# Nanobody swaps against a CHC2 zinc finger protein

The target was a CHC2 zinc finger domain-containing protein from Lachnospiraceae.

Target sequence: MSIFAKVKERVTAIDAFRYYGIAVNNKGMCCCPFHNDKHPSMKVDNRYHCFACGADGDVIDFVSNYFGLSIIDSVKKLNEDFFLGIEFGYDNGKTYR

Starting nanobody, numbered sequentially along its chain: QVQLVETGGGLVQPGGSLKLSCAASGSISSLDFLGWYRQAPGKQRELVATMASDGTTNSEDSVKGRFTISRDNAKNTVYLQMNSLKPEDTAVYYCNAVDIGYDLEEYWGQGTQVTVSS

Predicted starting complex, target first:
């Protein structure tokens, strides 16, 4: 199982949104962090999708776009912040995400 | 419950234009988002254009300046004007409407084929 799959198995987009301080209501909606959103326009569960601007992704994409990090640095951040205990090796021959 | 029916698809040459229509079975003025999505063979469905209830619109970068979403509330109809069509615009186009209300409700049409080919 790839390190990307291990993270996505353990942390949903909604988990990360709430952890990093984005309010997600009981309907799974939030104000989109990727455009100037006045009303909840983003659906969040295991993934996110904004009906206003089209922002879409998984938990790793969220961290990458929200913090301006590479994909691998986003995985490292999630691993550290959620105490996942994933061990990293050389980043050659990475498999499917 | 709202039903959506797309029309206006067809075969067009590169550089041509089409106008898609989406007829809604009920009032569209109360819906929070109206949108057009597309799905090409072997690809995921992607956002093309959206319109919020206040009239604010957004389009994907690849269609900016070429495609325009609009609506006619009196006719309960959403439009997508497509200009300067390219072969890569070939896809099934879907109308979407979102009512966030008490529960999130997403309504989808059955789609209309747009084919851009010489």
């Amino acid at each position: 199982m790839s390190i990307f799959a291990k993270v996505k198995e353990r942390v949903t987009a909604i988990d990360a949104f709430r952890y990093y301080g984005i309010a997600v209501n009981n309907k799974g909606m939030c104000c989109c962090p990727f455009h100037n959103d006045k009303h909840p326009s983003m659906k969040v569960d295991n993934r996110y999708h904004c009906f206003a601007c089209g922002a879409d992704g998984d938990v790793i994409d969220f961290v990458s776009n929200y913090f301006g990090l590479s994909i691998i640095d986003s995985v490292k951040k999630l691993n550290e912040d959620f105490f996942l205990g994933i061990e990293f090796g050389y980043d050659n021959g990475k498999t499917y995400r | 419950q709202v039903q959506l029916v797309e029309t206006g698809g067809g075969l067009v040459q590169p550089g041509g234009s089409l106008k898609l229509s989406c007829a809604a079975s009920g009032s569209i003025s109360s819906l929070d988002f109206l949108g057009w999505y597309r799905q090409a063979p072997g690809k995921q469905r992607e956002l093309v254009a959206t319109m919020a209830s206040d009239g604010t619109t957004n389009s994907e970068d690849s269609v900016k300046g070429r495609f325009t979403i609009s609506r006619d509330n009196a006719k309960n109809t959403v439009y997508l004007q497509m200009n300067s069509l390219k072969p890569e615009d070939t896809a099934v186009y879907y109308c979407n409407a979102v009512d966030i209300g008490y529960d999130l409700e997403e309504y989808w049409g059955q789609g209309t084929q747009v084919t851009v080919s010489s």

All structures, and all verdicts on whether a swap strengthened, weakened or maintained binding, came from computation rather than measurement.

## 1. F33V and L104F

With F33V in CDR1 and L104F in CDR3, the first candidate was predicted to bind far more weakly than the starting nanobody. Binder F33 had rested against target S41, F51 and A52, and binder L104 against target M29 and K43. The candidate could not be placed reliably on the target. Losing the ring at 33 was a plausible cause, though neither swap was tested alone. The start remained the template, the best design so far and the basis for the next candidate.

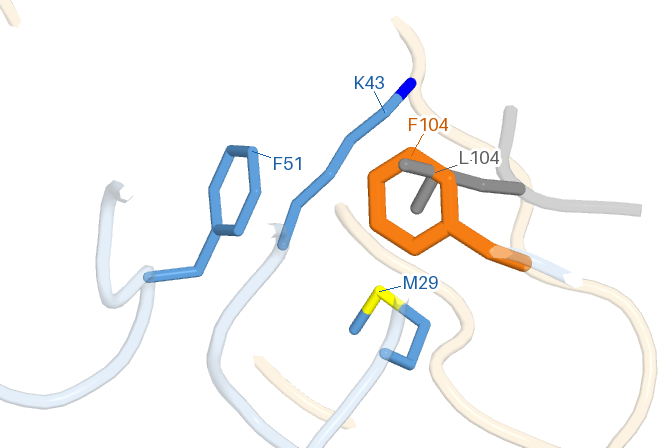
L104F is shown near target M29, K43 and F51, with the old side chain gray, the new one orange and target residues blue. Each close-up shows one of several predicted models, with close polar atoms joined by dashes; the text counts only contacts that most of the models share.

## 2. F33W and I100T

Pairing F33W with the CDR3 swap I100T gave a better predicted binder. Tryptophan kept the contacts with target S41, F51 and A52, perhaps covering them more fully. Threonine lay against target M29, as isoleucine had, and gained a backbone hydrogen bond to target K27. Binder E106 also gained packing against target K43. Either swap could have been responsible, and both entered the template.

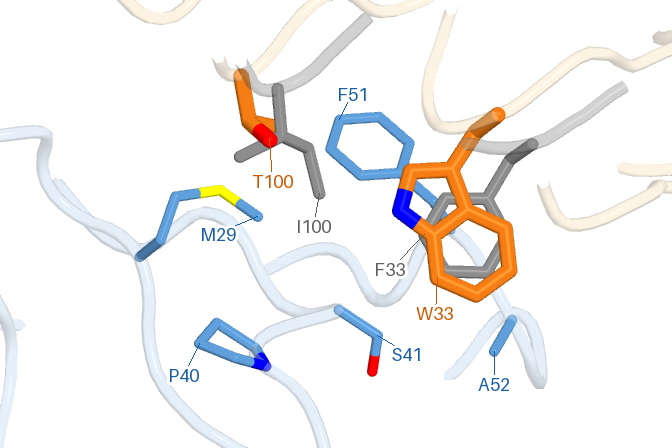
F33W and I100T are shown with target M29, P40, S41, F51 and A52.

## 3. W33F and V98I

Predicted affinity was much lower with W33F and V98I. In the template, W33 and the CDR3 residue V98 both touched target F51, a strand residue. No dependable binding geometry emerged after the swaps. Since phenylalanine at 33 had docked in the starting design, suspicion fell on the extra bulk of isoleucine.

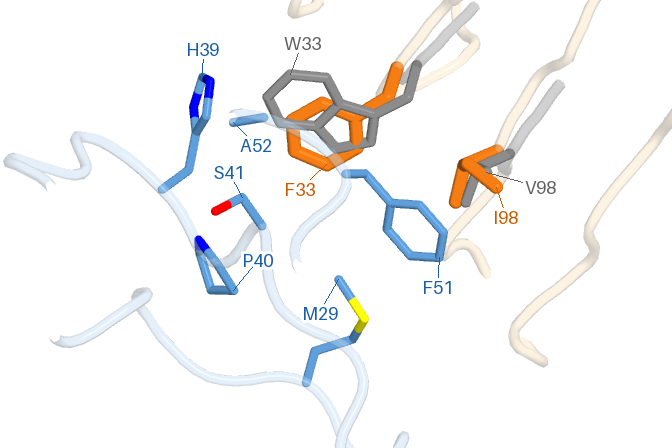
W33F and V98I appear near target M29, S41, F51 and A52.

## 4. V98L and T100I

The candidate carrying V98L and T100I was far inferior by the score. Binder V98 had contacted target F51, while binder T100 had engaged target K27 and M29. The new complex was too uncertain to show what replaced those contacts. Isoleucine at 100 had been tolerated at the start, so leucine may have fitted poorly in this setting.

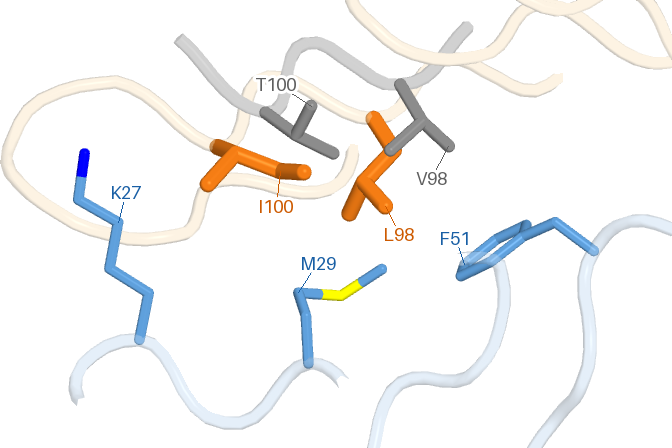
V98L and T100I are drawn with target K27, M29 and F51.

## 5. G101S and L104K

Two CDR3 swaps, G101S and L104K, produced a much poorer predicted binder. The backbone of binder G101 had hydrogen-bonded to target K27, and binder L104 had leaned on target M29 and K43. The candidate had no trustworthy placement. A positive charge beside target K43 could have been repelled, although serine might also have restricted the loop.

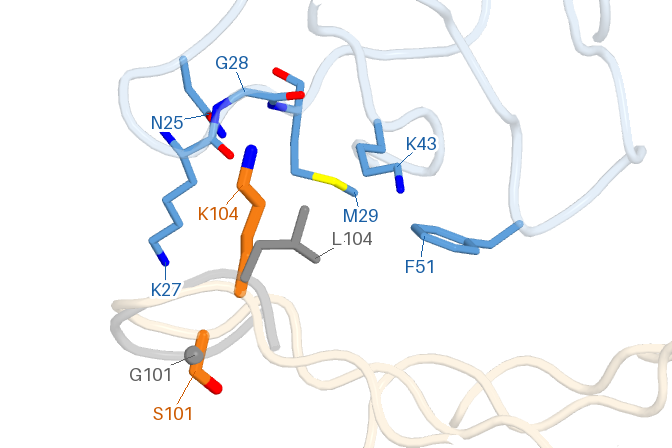
G101S and L104K are laid onto the template's pose, near target K27, M29, K43 and F51.

## 6. V98A and E106N

With V98A and E106N, the nanobody was predicted to bind far worse. Both original CDR3 residues had touched target F51, and E106 had formed a salt bridge with target K43. Alanine offered less nonpolar surface and asparagine no charge. Either loss might have mattered, but no convincing complex was available to inspect.

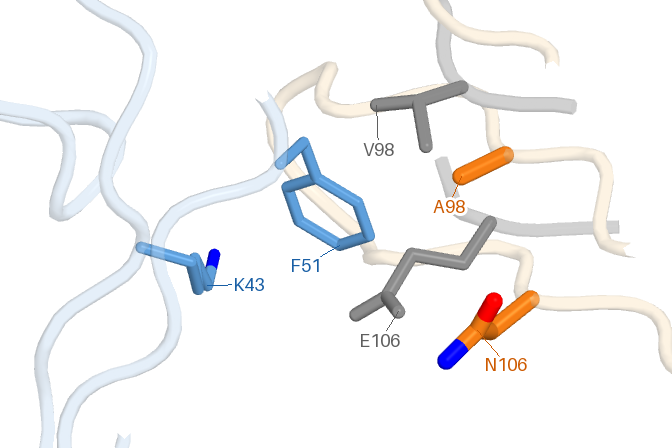
V98A and E106N are shown beside target K43 and F51.

## 7. W33Y and D103G

The combination of W33Y and D103G was predicted to bind more weakly. Tyrosine kept the packing against target S41, F51 and A52 and added a hydrogen bond to the backbone of target P40. Binder position 103, in CDR3, only grazed target K27 before and after, while binder T100 lost contact with target M29. An added hydrogen bond was thus no guarantee of a better prediction.

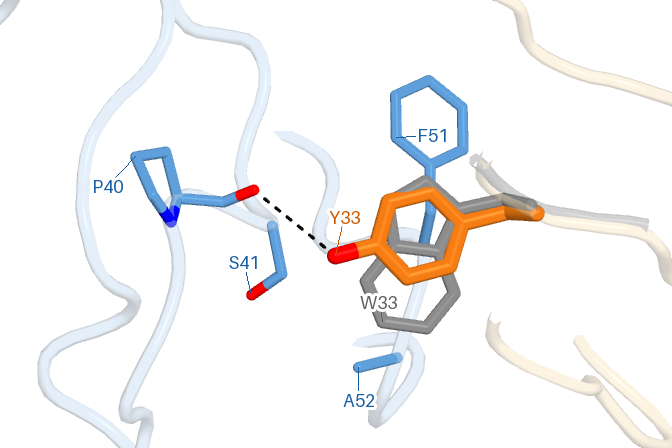
W33Y appears with target P40, S41, F51 and A52.

## 8. W33F and L104F

Making W33F alongside L104F lowered predicted affinity. Binder F33 retained tryptophan's partners, and F104 reached target F51 as well as M29 and K43. However, binder T100 and G101 lost their backbone hydrogen bonds to target K27, and binder E106 lost its packing against target K43. The larger ring at 104 may have nudged CDR3 out of position.

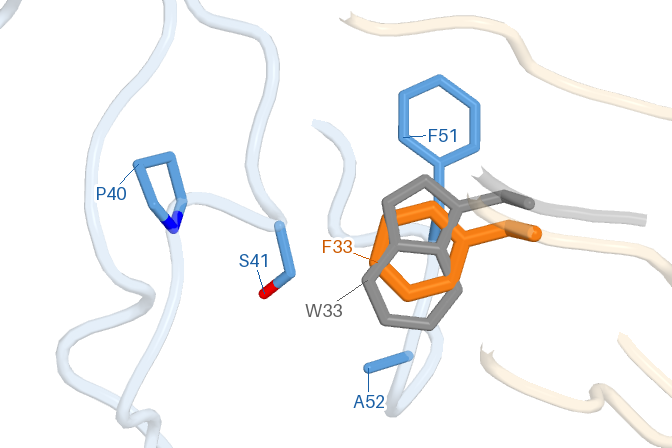
W33F is drawn against target P40, S41, F51 and A52.

## 9. W33M and N58G

W33M with the CDR2 swap N58G left the candidate far inferior by the score. In the template, N58 had hydrogen-bonded to the backbone of target A52, a loop residue that binder W33 also touched. The candidate did not dock convincingly. Removing an aromatic ring and a polar side chain together may have loosened the hold on that loop.

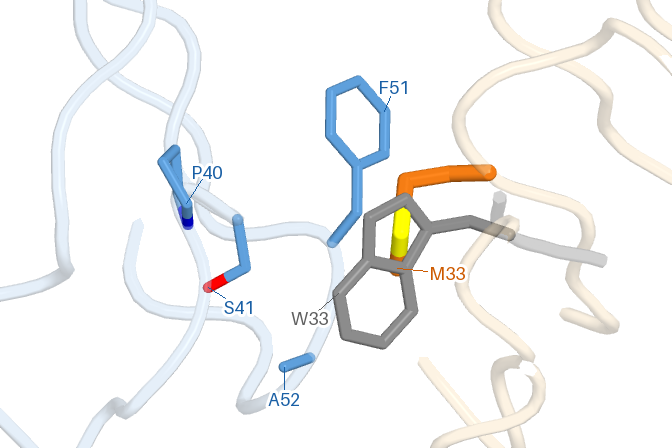
W33M is shown near target P40, S41, F51 and A52.

## 10. D103L

D103L alone left predicted affinity about unchanged. Aspartate had only brushed target K27, and leucine made no lasting contact with the target. The negative charge at 103 therefore seemed to contribute little. The swap was not carried forward.

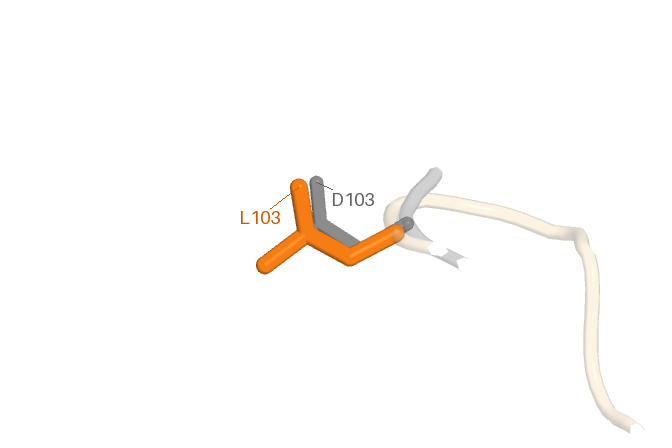
D103L is shown with no target residue near enough to draw.

## 11. N58S and V98I

A candidate with N58S and V98I was predicted to bind much more weakly. Binder N58 had bonded to the backbone of target A52, and binder V98 had met target F51, but the new arrangement was unresolved. V98I had now twice accompanied such a result, suggesting a poor fit without isolating it as the cause.

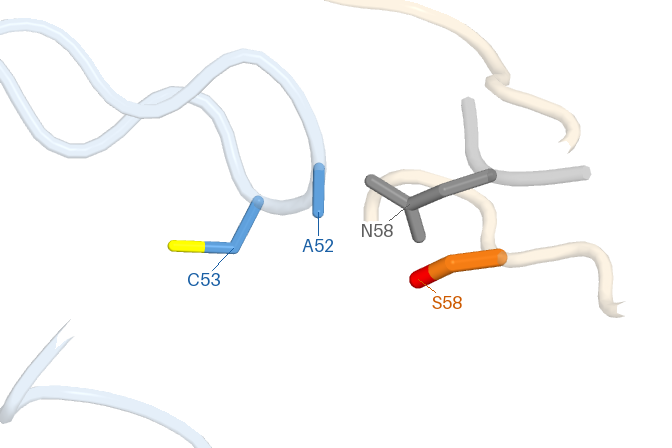
N58S appears beside target A52 and C53.

## 12. Y102I and D103E

With Y102I and D103E, the nanobody was predicted to bind about as well as the template. Position 102 skimmed target K27 as either tyrosine or isoleucine, while 103 gave up its faint contact with that lysine. These CDR3 side chains appeared peripheral, and neither swap was kept.

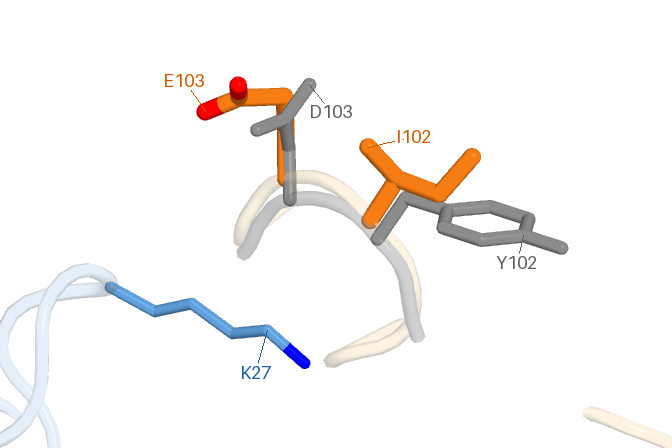
Y102I and D103E are drawn with target K27.

## 13. W33F and T100V

W33F together with T100V made a poorer predicted binder. Valine, similar in shape to threonine, preserved the backbone hydrogen bond to target K27 and the contact with target M29. Phenylalanine met target S41 and F51 but no longer A52. That suggested a cost from the smaller ring, although losing threonine's hydroxyl might also have counted.

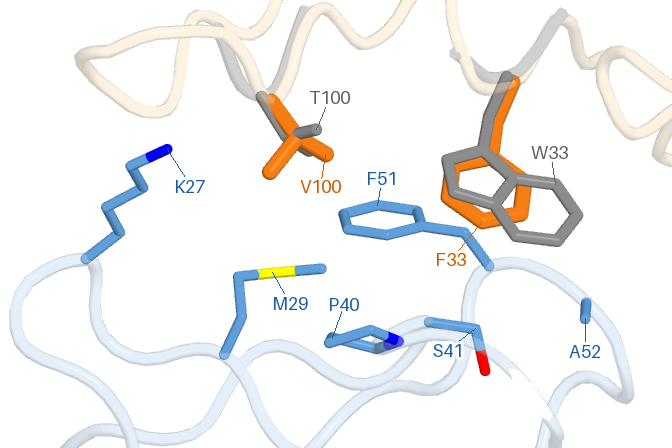
W33F and T100V appear with target K27, M29, S41, F51 and A52.

## 14. E106D

The single swap E106D lowered predicted affinity sharply. Glutamate had packed against target K43 and F51 while forming a salt bridge with the lysine. With aspartate, no reliable complex emerged. Because the charge was preserved and the side chain was just one methylene shorter, reach seemed critical here.

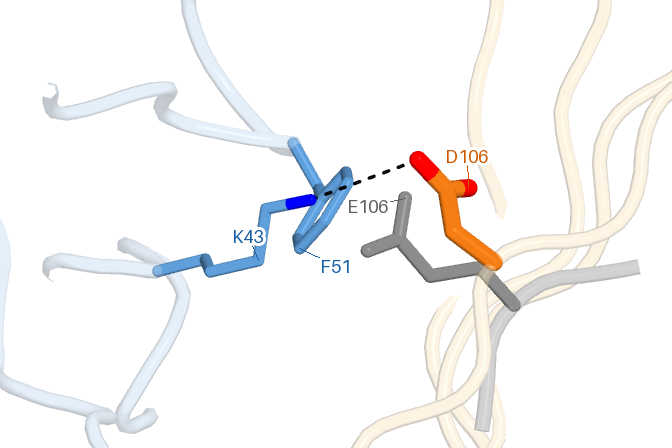
E106D is shown next to target K43 and F51.

## 15. T50S

With T50S in CDR2, the candidate was predicted to bind more tightly. In the template, threonine had hydrogen-bonded to the backbone of target F51. Serine instead bonded to the backbone of target A52 and nestled against that residue, while binder framework residue L47 gained contact with target C53. Removing a methyl group probably let the surfaces fit more closely while retaining the hydroxyl. S50 joined W33 and T100 in the template.

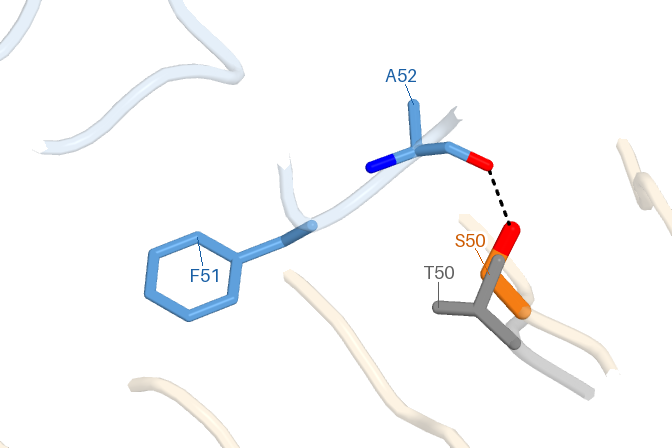
T50S is drawn beside target F51 and A52.

## 16. W33Q and L104Y

The candidate bearing W33Q and L104Y was predicted to bind far worse. Glutamine touched target F51 and A52 but lost S41, and tyrosine added target K27 to M29 and K43. Binder T100 and G101 lost their backbone bonds to target K27, and binder E106 its packing on target K43. The same losses had accompanied L104F in candidate 8, hinting that a ring at 104 disturbed CDR3.

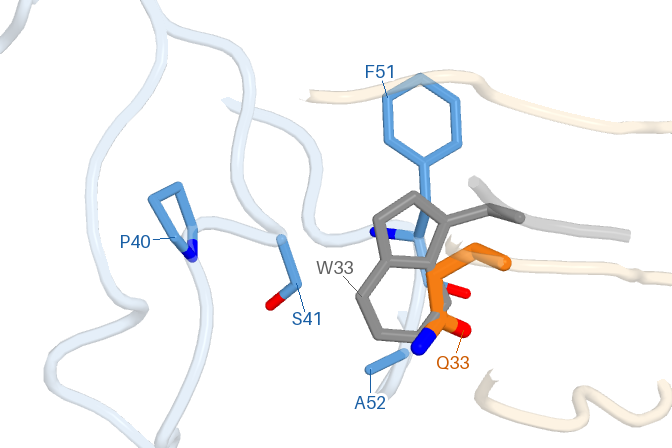
W33Q appears near target P40, S41, F51 and A52.

## 17. W33F and V98L

Combining W33F with V98L gave a candidate that was inferior by the score. Both positions kept their partners, with F33 also reaching target P40 and L98 target M29, but binder E106 stopped packing against target K43. Leucine at 98 could therefore be accommodated in this setting. The contacts did not clearly explain the decline.

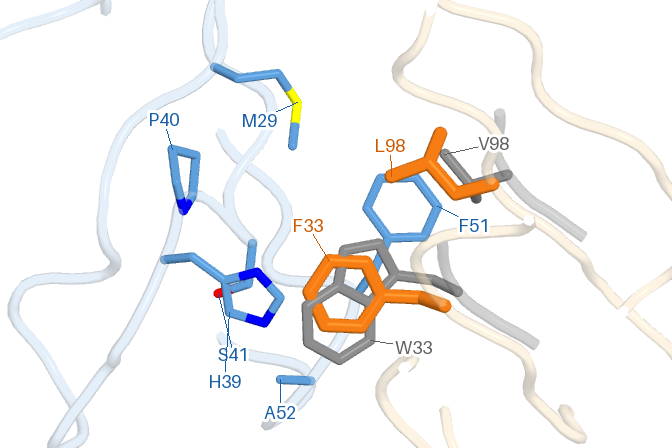
W33F and V98L are shown with target M29, P40, S41, F51 and A52.

## 18. N58R and G101R

Predicted affinity was higher with N58R and G101R. Position 58 traded its hydrogen bond to the backbone of target A52 for packing against target H35 and A52. Position 101 lost its backbone bond to target K27 and kept only a glancing contact. The long reach of R58 offered the likelier explanation, but the swaps were not tested separately. Both were carried forward.

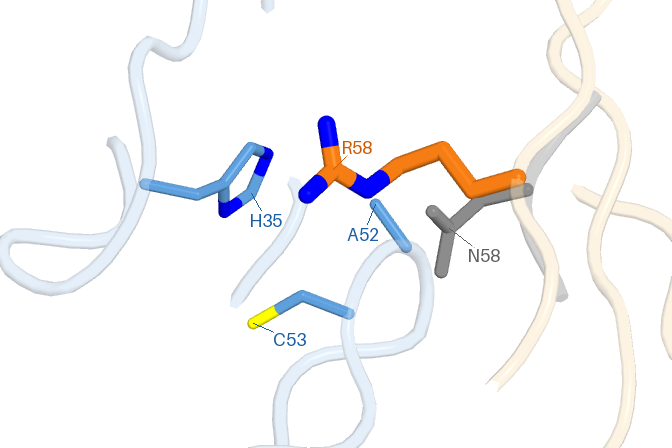
N58R is drawn with target H35, A52 and C53.

## The final design

Candidate 18 was the best overall, carrying F33W, T50S, N58R, I100T and G101R. It was predicted to bind far more tightly than the starting nanobody, and its interface was modelled with confidence.

Final sequence: QVQLVETGGGLVQPGGSLKLSCAASGSISSLDWLGWYRQAPGKQRELVASMASDGTTRSEDSVKGRFTISRDNAKNTVYLQMNSLKPEDTAVYYCNAVDTRYDLEEYWGQGTQVTVSS

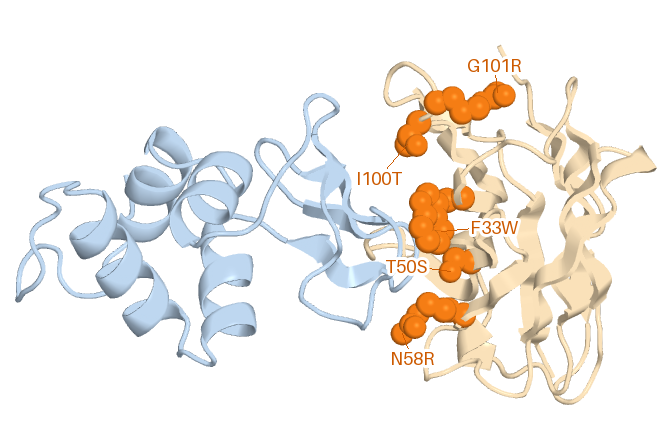
The whole final complex shows the target in pale blue, the binder in pale orange and side chains that differ from the start as orange spheres.

## What this target wanted from a binder

The predictions favored a large aromatic residue at binder position 33, over target S41, F51 and A52. Every candidate that gave up tryptophan fared worse, though each carried another swap. Target A52 also suited a small hydroxyl side chain at binder position 50. Arginine at 58, introduced with arginine at 101, extended the interface to target H35. Framework Y37 and L47, never varied, contacted target H49 and the C53–G54 pair, respectively.

In CDR3, the preferred set was compact valine at 98 against target F51, threonine at 100 by target K27 and M29, leucine at 104 against target M29 and K43, and glutamate at 106, long enough to pair with target K43. Positions 102 and 103 tolerated the swaps tried in candidates 10 and 12.

The clearest change to avoid was shortening E106. On the less direct evidence of paired swaps, the predictions also disfavored removing the ring at 33, resizing V98, and placing a ring or a positive charge at 104.